The target is a bacterial BrnT family toxin: MKLVWDTQKRNKNLQKHGLAFEDADQVFMRPTLEFLDDRFEYGEDRWIAIGMLGVQCVALVYTEQGEALRVISMRKATKEEQNAYEKAVLF

The starting antibody Fv, its heavy (H:) and light (L:) chains each numbered sequentially, is: VH: EVKLEESGGGLVQPGGSMKLSCVASGITFGNILMSWVRQSPEKGLEWVAEIRINTDSYATHYAASVKGRFTISRDDSKSSVYLQMNNLRPEDTGIYYCTTADRYLRASPYWGQGTSLTVSS VL: DIVLTQSPASLAVSLGQRATISCRASESIGRGYRNNMNWFQQRPGQPPKLLIYAIKRLESGVPARFSGSGSGTDFSLNIHPMEEDDTAMYFCQQAIGRKRTFGGGTKLEIK

Structure prediction before any mutation:
Amino acid sequence: MKLVWDTQKRNKNLQKHGLAFEDADQVFMRPTLEFLDDRFEYGEDRWIAIGMLGVQCVALVYTEQGEALRVISMRKATKEEQNAYEKAVLF
Amino acid sequence: EVKLEESGGGLVQPGGSMKLSCVASGITFGNILMSWVRQSPEKGLEWVAEIRINTDSYATHYAASVKGRFTISRDDSKSSVYLQMNNLRPEDTGIYYCTTADRYLRASPYWGQGTSLTVSS
Amino acid sequence: DIVLTQSPASLAVSLGQRATISCRASESIGRGYRNNMNWFQQRPGQPPKLLIYAIKRLESGVPARFSGSGSGTDFSLNIHPMEEDDTAMYFCQQAIGRKRTFGGGTKLEIK
């Protein structure tokens, strides 16, 4: 799996959330709950992946660029997102 | 107990208009996506429209077959969702269901009983 | 739009036997980690009832004799053992993209 990102967004995300985009491949190596982010018209399809990074449940936003995934943001999942992940993936 | 109750269906001539309503009870309405799905013998189940929640700026989405003719809206203070249908065609004939859409799981666990729309000369 | 093709259109199964309903999607999301295939049961005169979400998860109150499976473009609903209450229409639904689509339905009845 090939990941790409904007370096400035990667650095801001790490500063704000303590999560490095480099670790996103670990999230995709485990089960994920994924859905299209249809809150806005972004001019591209954006996906939200709820998954695990170590023991942390995270929400990762990405888009597809050919065979690569462009990581846009990664943050701790909310309680509601974690509950949805557990319901869909673990039970 | 969650209940969804549709109303507003009936007989209408081609080119006419109709507005459907759906009232929800037993659920925190502001936190759920709402959808309309229709059913006919010829086309089966067909998703029509969806409206998201306030934190998603009430974004709306439509099936290509109805875009530009139908408008979904909601009133959270009345726990209600609406479907304004204009320029109706015989192909719009069917039973219209109000249903929920899970924000994250994208499942539809709750459905109304449906309201019938007939578009005929 | 993703087209869902169900097969068979009609199925008769003896009481206690296995019923299998197939749903094929016109395209895969490509990685197999998108899990928004749902199954519905519809009895005559009733609205659809959610049975299975996220490919294989049973909705609350649904008996364990129902199961879902699949990946890529090929998905299945299994009912084992078949009971009289299972006579109904069954529909698959994808909720992967911005728009949702349904399969054409399968009529299931006791042989």
């Amino acid at each position: 799996m090939k990941l790409v990102w904007d370096t400035q967004k990667r650095n801001k995300n790490l500063q704000k959330h303590g999560l490095a985009f480099e670790d996103a491949d670990q999230v995709f190596m485990r089960p994920t709950l994924e859905f299209l982010d249809d809150r806005f018209e972004y001019g591209e399809d954006r996906w939200i992946a709820i998954g695990m990074l170590g023991v942390q449940c995270v929400a990762l936003v990405y888009t597809e660029q050919g065979e690569a995934l462009r990581v846009i943001s990664m943050r701790k999942a909310t309680k509601e997102e974690q509950n949805a992940y557990e319901k869909a993936v673990l039970f | 107990e969650v209940k969804l109750e549709e109303s507003g269906g009936g007989l209408v001539q081609p080119g006419g208009s109709m507005k459907l309503s759906c009232v929800a009870s037993g659920i925190t309405f502001g936190n759920i996506l709402m959808s309309w799905v229709r059913q006919s013998p010829e086309k089966g189940l067909e998703w029509v429209a969806e409206i998201r929640i306030n934190t998603d700026s009430y974004a709306t989405h439509y099936a290509a077959s109805v875009k530009g003719r139908f408008t979904i809206s909601r009133d959270d203070s009345k726990s209600s969702v609406y479907l304004q249908m204009n320029n109706l065609r015989p192909e719009d004939t069917g039973i219209y269901y109000c249903t929920t859409a899970d924000r994250y799981l994208r499942a539809s666990p709750y459905w109304g009983q449906g309201t019938s729309l007939t578009v005929s000369s | 739009d993703i087209v869902l093709t169900q097969s068979p259109a009609s199925l008769a199964v003896s009481l206690g036997q296995r019923a299998t309903i197939s749903c094929r999607a016109s395209e895969s999301i490509g990685r197999g980690y998108r899990n928004n295939m749902n199954w519905f049961q519809q009895r005559p005169g009733q609205p659809p009832k959610l049975l299975i979400y996220a490919i294989k998860r049973l909705e609350s109150g649904v008996p364990a004799r129902f199961s879902g499976s699949g990946s890529g473009t090929d998905f299945s609903l299994n009912i084992h053992p078949m009971e009289e209450d299972d006579t109904a229409m069954y529909f698959c639904q994808q909720a992967i993209g911005r728009k949702r689509t349904f399969g054409g339905g399968t009529k299931l009845e006791i042989k």

None of these binders has been made or tested, so every structure and binding effect we discuss is a prediction.

## Variant 1: CDR-H2 and CDR-L3

We begin with H:R52F/L:I96V, and predicted binding is essentially unchanged. H:Arg52 lies against target Asp38 and Arg39, forming a salt bridge with the aspartate. Phenylalanine keeps both neighbours but gives up the bridge, which suggests that bulk may matter more here than charge. The smaller L:Val96 still reaches target Trp47. The starting design remains our reference.

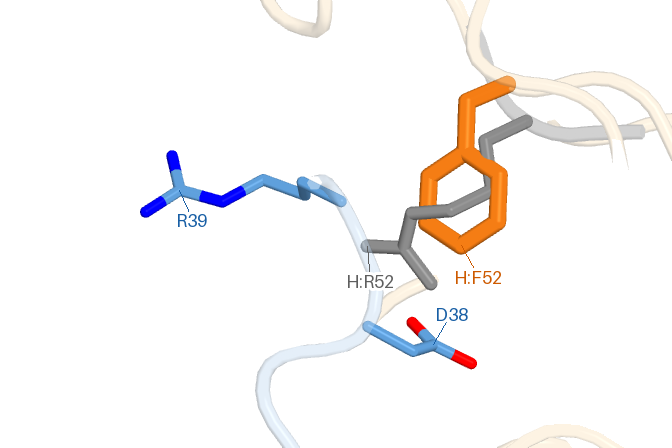
Here is H:R52F beside target Asp38 and Arg39, with the old side chain gray, the new one orange and target residues blue. Each close-up shows one of several predicted models, with close polar atoms joined by dashes; the discussion ignores those that don't recur across predictions.

## Variant 2: Two positions in CDR-L1

With L:Y33R/L:N36Q, predicted binding is much stronger. Both original residues only graze the target. Now L:Arg33 rests against target Phe28, pairs with Glu34 and Glu64, and hydrogen-bonds to Tyr62, a sensible fit for a long cation in an acidic, aromatic patch. L:Gln36, one methylene longer than asparagine, gains a hydrogen bond to the backbone of target Glu34. We cannot divide the credit, and both mutations enter the reference.

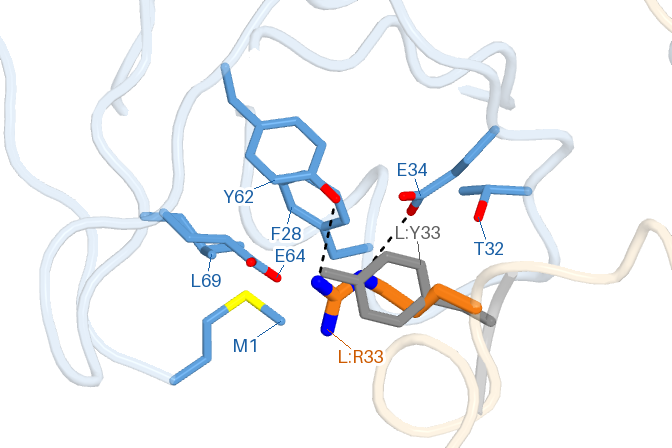
L:Y33R appears with target residues including Phe28, Glu34, Tyr62 and Glu64.

## Variant 3: CDR-L1 and CDR-L3

L:I29L/L:R33G/L:G97S comes out ahead in the prediction. The arginine contacts we just gained disappear, and L:Gly33 instead makes a backbone-to-backbone hydrogen bond with target Glu34. Perhaps glycine lets the loop settle against that strand while L:Arg31 and L:Arg34 cover the acidic patch. Position L:29 has no lasting contact before or after, and L:Ser97 only brushes target Leu36. All three mutations carry forward.

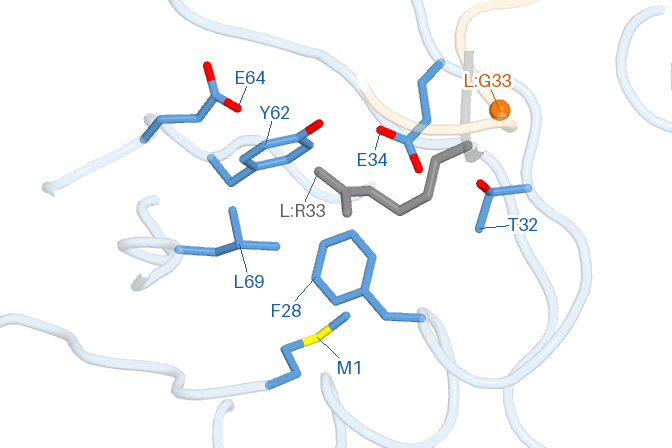
L:R33G is shown near target Phe28, Thr32, Glu34, Tyr62 and Glu64.

## Variant 4: CDR-H3 and the light framework

H:R103E/H:R106Y/L:Y53R is far inferior by the score. In the reference, H:Arg106 pairs with target Asp38, L:Tyr53 leans on target Lys87, and H:Arg103 has no consistent partner. The variant cannot be placed reliably, so we have no new contacts to read. Removing positive charge near an aspartate and adding it near a lysine are plausible problems, but only guesses.

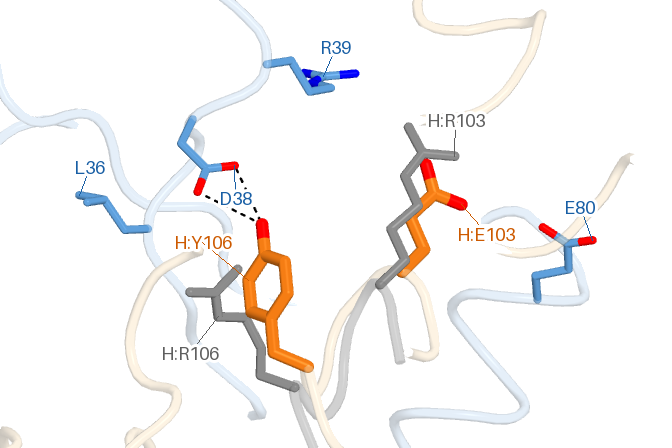
We see H:R103E/H:R106Y with target Leu36, Asp38, Arg39 and Glu80.

## Variant 5: Asparagine and leucine in the light chain

L:R34N/L:I96L is predicted to impair binding severely. L:Arg34 does several jobs, lying against target Glu34 and Trp47, hydrogen-bonding to Tyr62 and forming a salt bridge with Glu64. The short, neutral asparagine hardly reaches the surface. L:Leu96 keeps contact with target Trp47 and adds a backbone hydrogen bond to Leu36, so the missing arginine is the likelier cause.

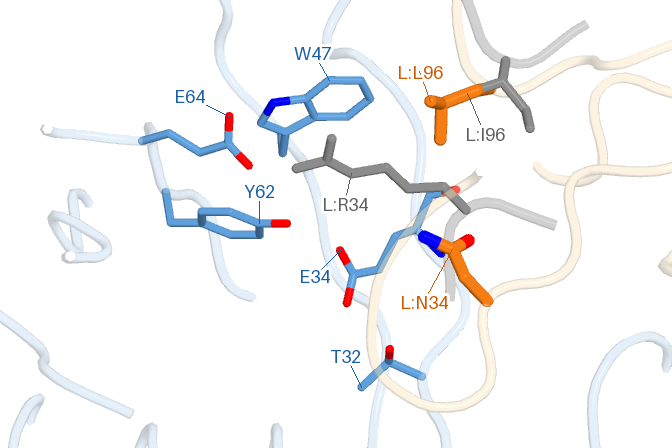
L:R34N/L:I96L is drawn with target Thr32, Glu34, Trp47, Tyr62 and Glu64.

## Variant 6: Glycine and histidine

H:R52G/L:R34H falls far behind in the prediction. Neither new residue holds a contact with the target. Glycine has no side chain to lay against target Asp38 and Arg39, and H:Asp56 and H:His61 also lose interactions with that loop. Histidine, shorter than arginine and mostly neutral, lacks the bridge to target Glu64. Either mutation could account for the drop.

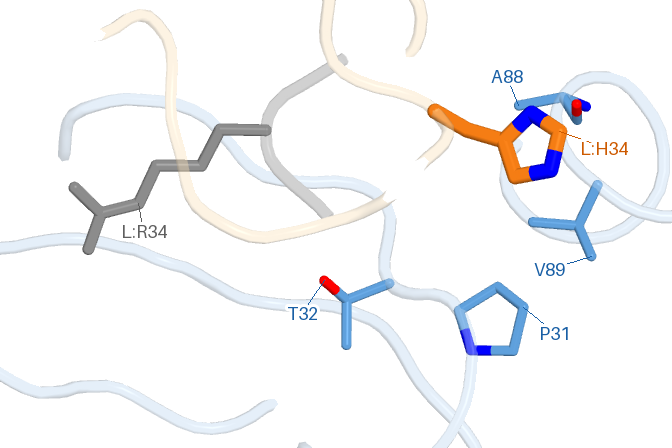
L:R34H is shown near target Pro31, Thr32, Ala88 and Val89, with the old binder laid onto the new pose.

## Variant 7: CDR-H2 and CDR-L2

For H:R52Y/L:R57D, predicted binding is much weaker. H:Tyr52 stays against target Asp38 and Arg39 and hydrogen-bonds to the aspartate. Since phenylalanine is tolerated there, suspicion falls on the light chain. L:Arg57 donates hydrogen bonds to the backbone of target Ala88, Val89 and Phe91, around the end of a helix, where exposed carbonyls favor a cation. Aspartate cannot supply those bonds and only skims Phe91.

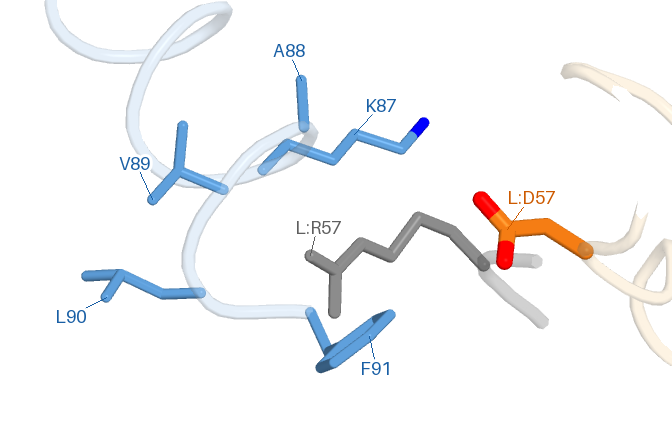
Here L:R57D sits beside target Lys87 through Phe91.

## Variant 8: Arginine and histidine

By the score, H:D56R/L:R34H is greatly inferior. H:Asp56 normally touches target Arg39, but the new arginine does not, possibly because like charges repel. Nearby H:Arg52 loses its packing on that loop too. Meanwhile L:His34 only brushes target Thr32 and Glu34, again leaving the arginine's work undone, so we cannot judge the heavy-chain mutation separately.

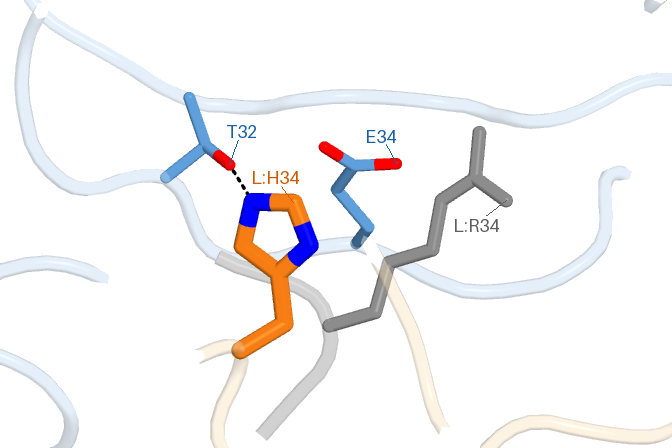
L:R34H appears by target Thr32 and Glu34, with the old binder superimposed on the new pose.

## Variant 9: In and beside CDR-L2

L:Y53H/L:R57S is predicted to impair binding sharply. The smaller histidine ring keeps little of the tyrosine's contact with target Lys87. Serine appears too short to replace the hydrogen bonds from L:Arg57 to the target backbone, and L:Ala54 also loses contact with target Ala88. As in variant 7, loosening the hold on this helix end seems costly.

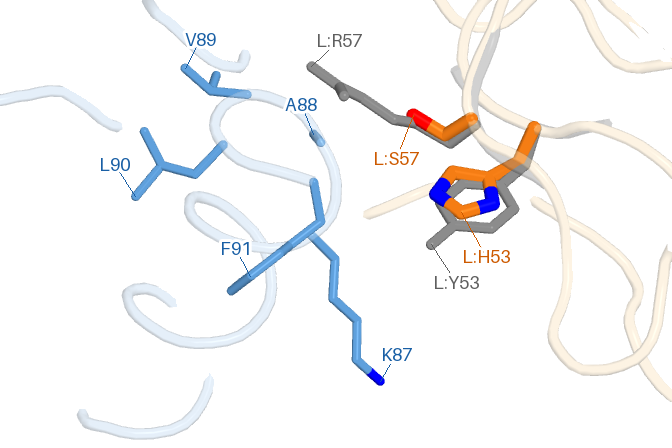
L:Y53H/L:R57S is drawn alongside target Lys87 through Phe91.

## Variant 10: CDR-H3 and CDR-L1

H:L105F/L:G33L gives much weaker predicted binding. H:Phe105 keeps the leucine's contacts with target Ala84, Lys87 and Ala88 and adds target Leu33. L:Leu33 retains the backbone bond to target Glu34, adds one to Thr32, and touches Val89. Those gains do not explain the result. Elsewhere H:Arg52, L:Arg31 and L:Ala54 each lose a contact, so the added bulk may disturb the wider fit.

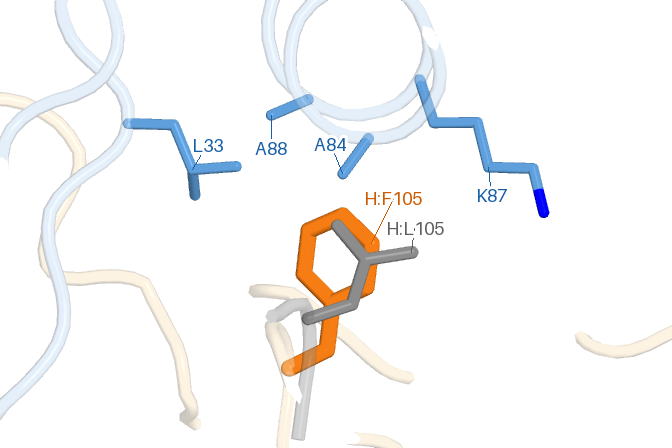
We see H:L105F among target Leu33, Ala84, Lys87 and Ala88.

## Variant 11: Serine and glutamine

The prediction puts H:R52S/L:N35Q far behind the reference. Like glycine earlier, H:Ser52 loses touch with target Asp38 and Arg39, and H:His61 again loses its hydrogen bond to the Asp38 backbone. L:Gln35 gives up only the asparagine's glancing contacts. This fits a need for a large side chain at H:52, although the pair does not isolate it.

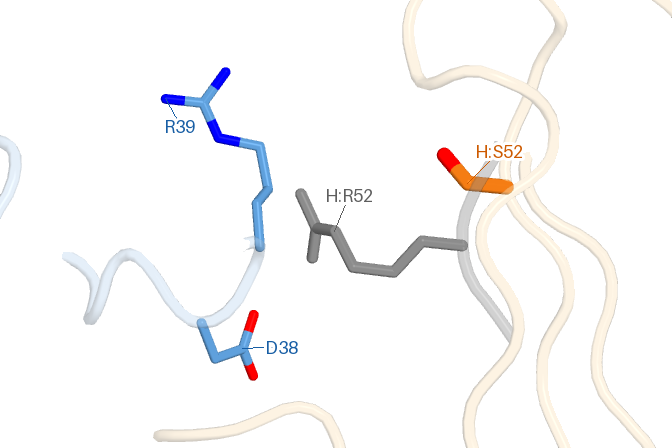
H:R52S is shown next to target Asp38 and Arg39.

## Variant 12: Neighbours in CDR-H3

H:R103Y/H:Y104H is far inferior by the score. H:Tyr104 nestles among target Phe35, Glu80, Glu81 and Ala84 and hydrogen-bonds to Glu80. Histidine keeps those neighbours but loses the bond. H:Tyr103 just grazes target Arg39, where the arginine had no lasting contact. The lost bond, or less positive charge near the acidic helix, may be responsible.

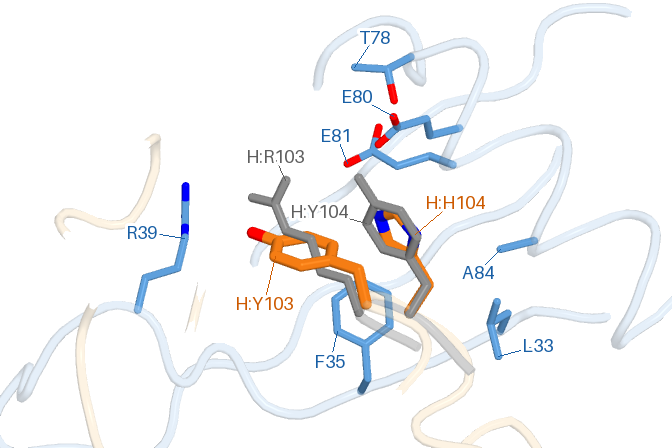
H:R103Y/H:Y104H appears with target residues including Phe35, Arg39, Glu80, Glu81 and Ala84.

## Variant 13: CDR-L1 and the light framework

Predicted binding is much weaker with L:R34M/L:Y53E. Methionine is long but uncharged, and it leaves the arginine's site at target Tyr62 and Glu64 for the nonpolar Ala88 and Val89. L:Glu53 scarcely meets target Lys87, despite their opposite charges. The whole binder shifts, H:Arg52 loses its packing, and L:Glu27 ends up near the like charge of target Asp45.

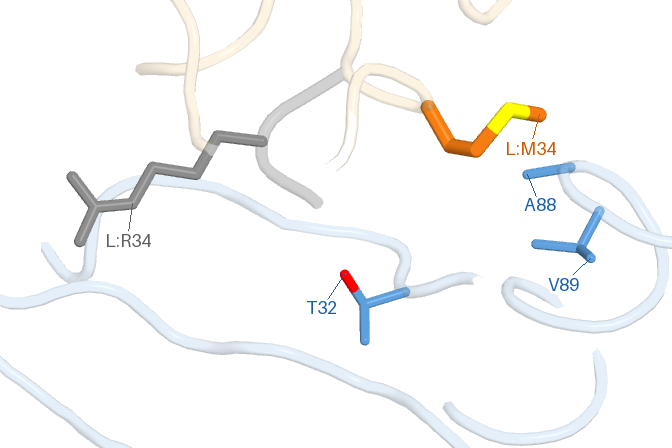
L:R34M is shown near target Thr32, Ala88 and Val89, with the old binder overlaid on the new pose.

## Variant 14: Leucine and valine in the light chain

L:N35L/L:I96V is predicted to improve binding over the reference, which is still variant 3. Like the asparagine, L:Leu35 touches the target only lightly, but its neighbours include target Leu33, Ala88 and Val89, which may suit a hydrophobic residue. L:Val96 stays on target Trp47, and L:Arg34 regains a salt bridge with target Glu34. Valine was part of a neutral pair in variant 1, hinting that leucine contributes. Both mutations join the reference.

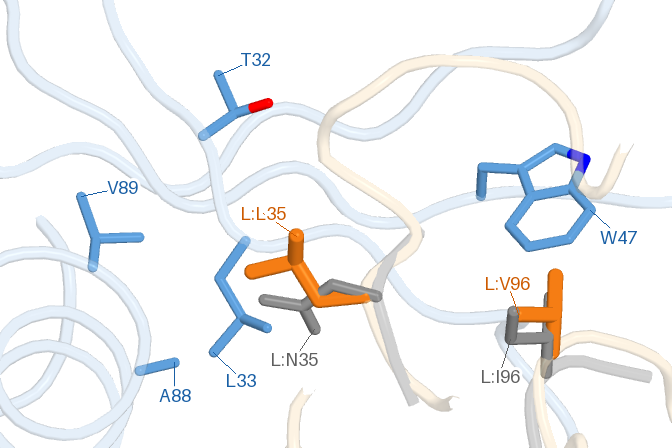
L:N35L/L:I96V is drawn with target Thr32, Leu33, Trp47, Ala88 and Val89.

## Variant 15: CDR-H3 and CDR-L3

H:L105F/L:K99T comes out level in the prediction. Phenylalanine keeps target Leu33, Lys87 and Ala88 and adds Ala84, while neither residue at L:99 engages the target. The ring therefore seems tolerable, which points toward L:G33L as the trouble in variant 10, though the backgrounds differ. We keep the reference.

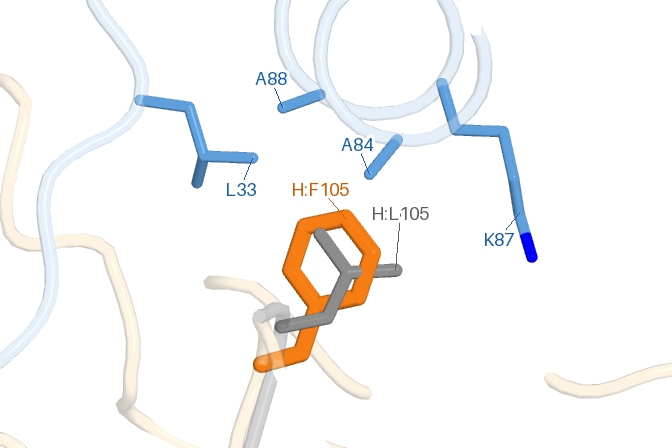
Here H:L105F faces target Leu33, Ala84, Lys87 and Ala88.

## Variant 16: Lysines in CDR-H2

With H:R52K/H:N54K, predicted binding stays about the same. In this reference, H:Arg52 touches target Asp38 and Arg39 without a salt bridge. Lysine forms that bridge to Asp38 but lets go of Arg39, and H:54 remains out of contact. H:Arg103 and L:Arg98 lose bridges to target Glu80 and Asp38 respectively, perhaps offsetting any gain. Neither mutation is kept.

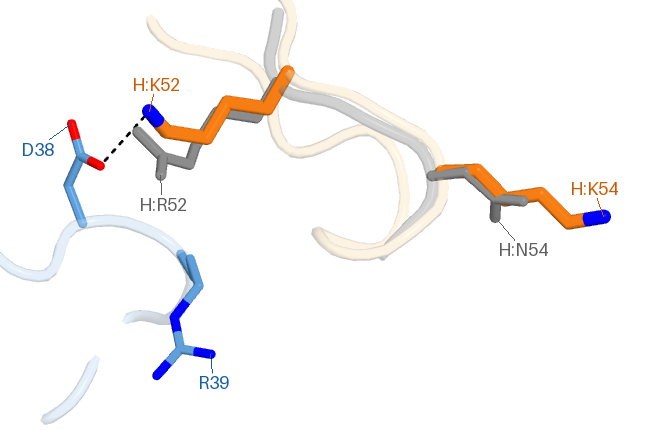
H:R52K/H:N54K is shown beside target Asp38 and Arg39.

## What the target wants

The best design is variant 14, with much stronger predicted binding than the start. It carries L:I29L/L:Y33G/L:N35L/L:N36Q/L:I96V/L:G97S: VH: EVKLEESGGGLVQPGGSMKLSCVASGITFGNILMSWVRQSPEKGLEWVAEIRINTDSYATHYAASVKGRFTISRDDSKSSVYLQMNNLRPEDTGIYYCTTADRYLRASPYWGQGTSLTVSS VL: DIVLTQSPASLAVSLGQRATISCRASESLGRGGRLQMNWFQQRPGQPPKLLIYAIKRLESGVPARFSGSGSGTDFSLNIHPMEEDDTAMYFCQQAVSRKRTFGGGTKLEIK

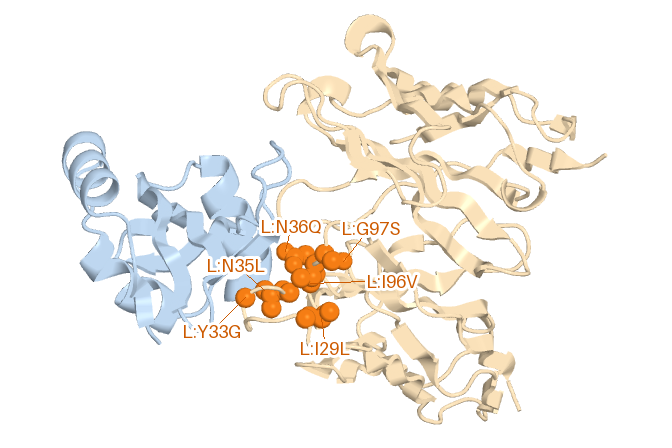
The final complex shows the target in pale blue, the binder in pale orange and the side chains that differ from the start as orange spheres.

Along the target's strands, the predictions favor long cations and backbone hydrogen bonds. L:Arg34 ties together target Glu34, Trp47, Tyr62 and Glu64, with L:Arg31 alongside, and every variant replacing L:Arg34 falls far behind. L:Gly33 and L:Gln36 hold the backbone of target Glu34, while valine or isoleucine at L:96 covers Trp47.

At the target's helix, they favor L:Arg57 as a donor to the backbone, tyrosines at L:53 and H:104, and leucine or phenylalanine at H:105. A nonpolar L:35 probably helps. At the target's Asp38 and Arg39 loop, they favor a large H:52, whether arginine, lysine or phenylalanine, with positive charge nearby from H:Arg106 and L:Arg98.

The predictions argue against tiny residues at H:52, leucine at L:33, and giving up the arginine at L:34 or L:57. Because the mutations always come in groups, each of these preferences remains an inference.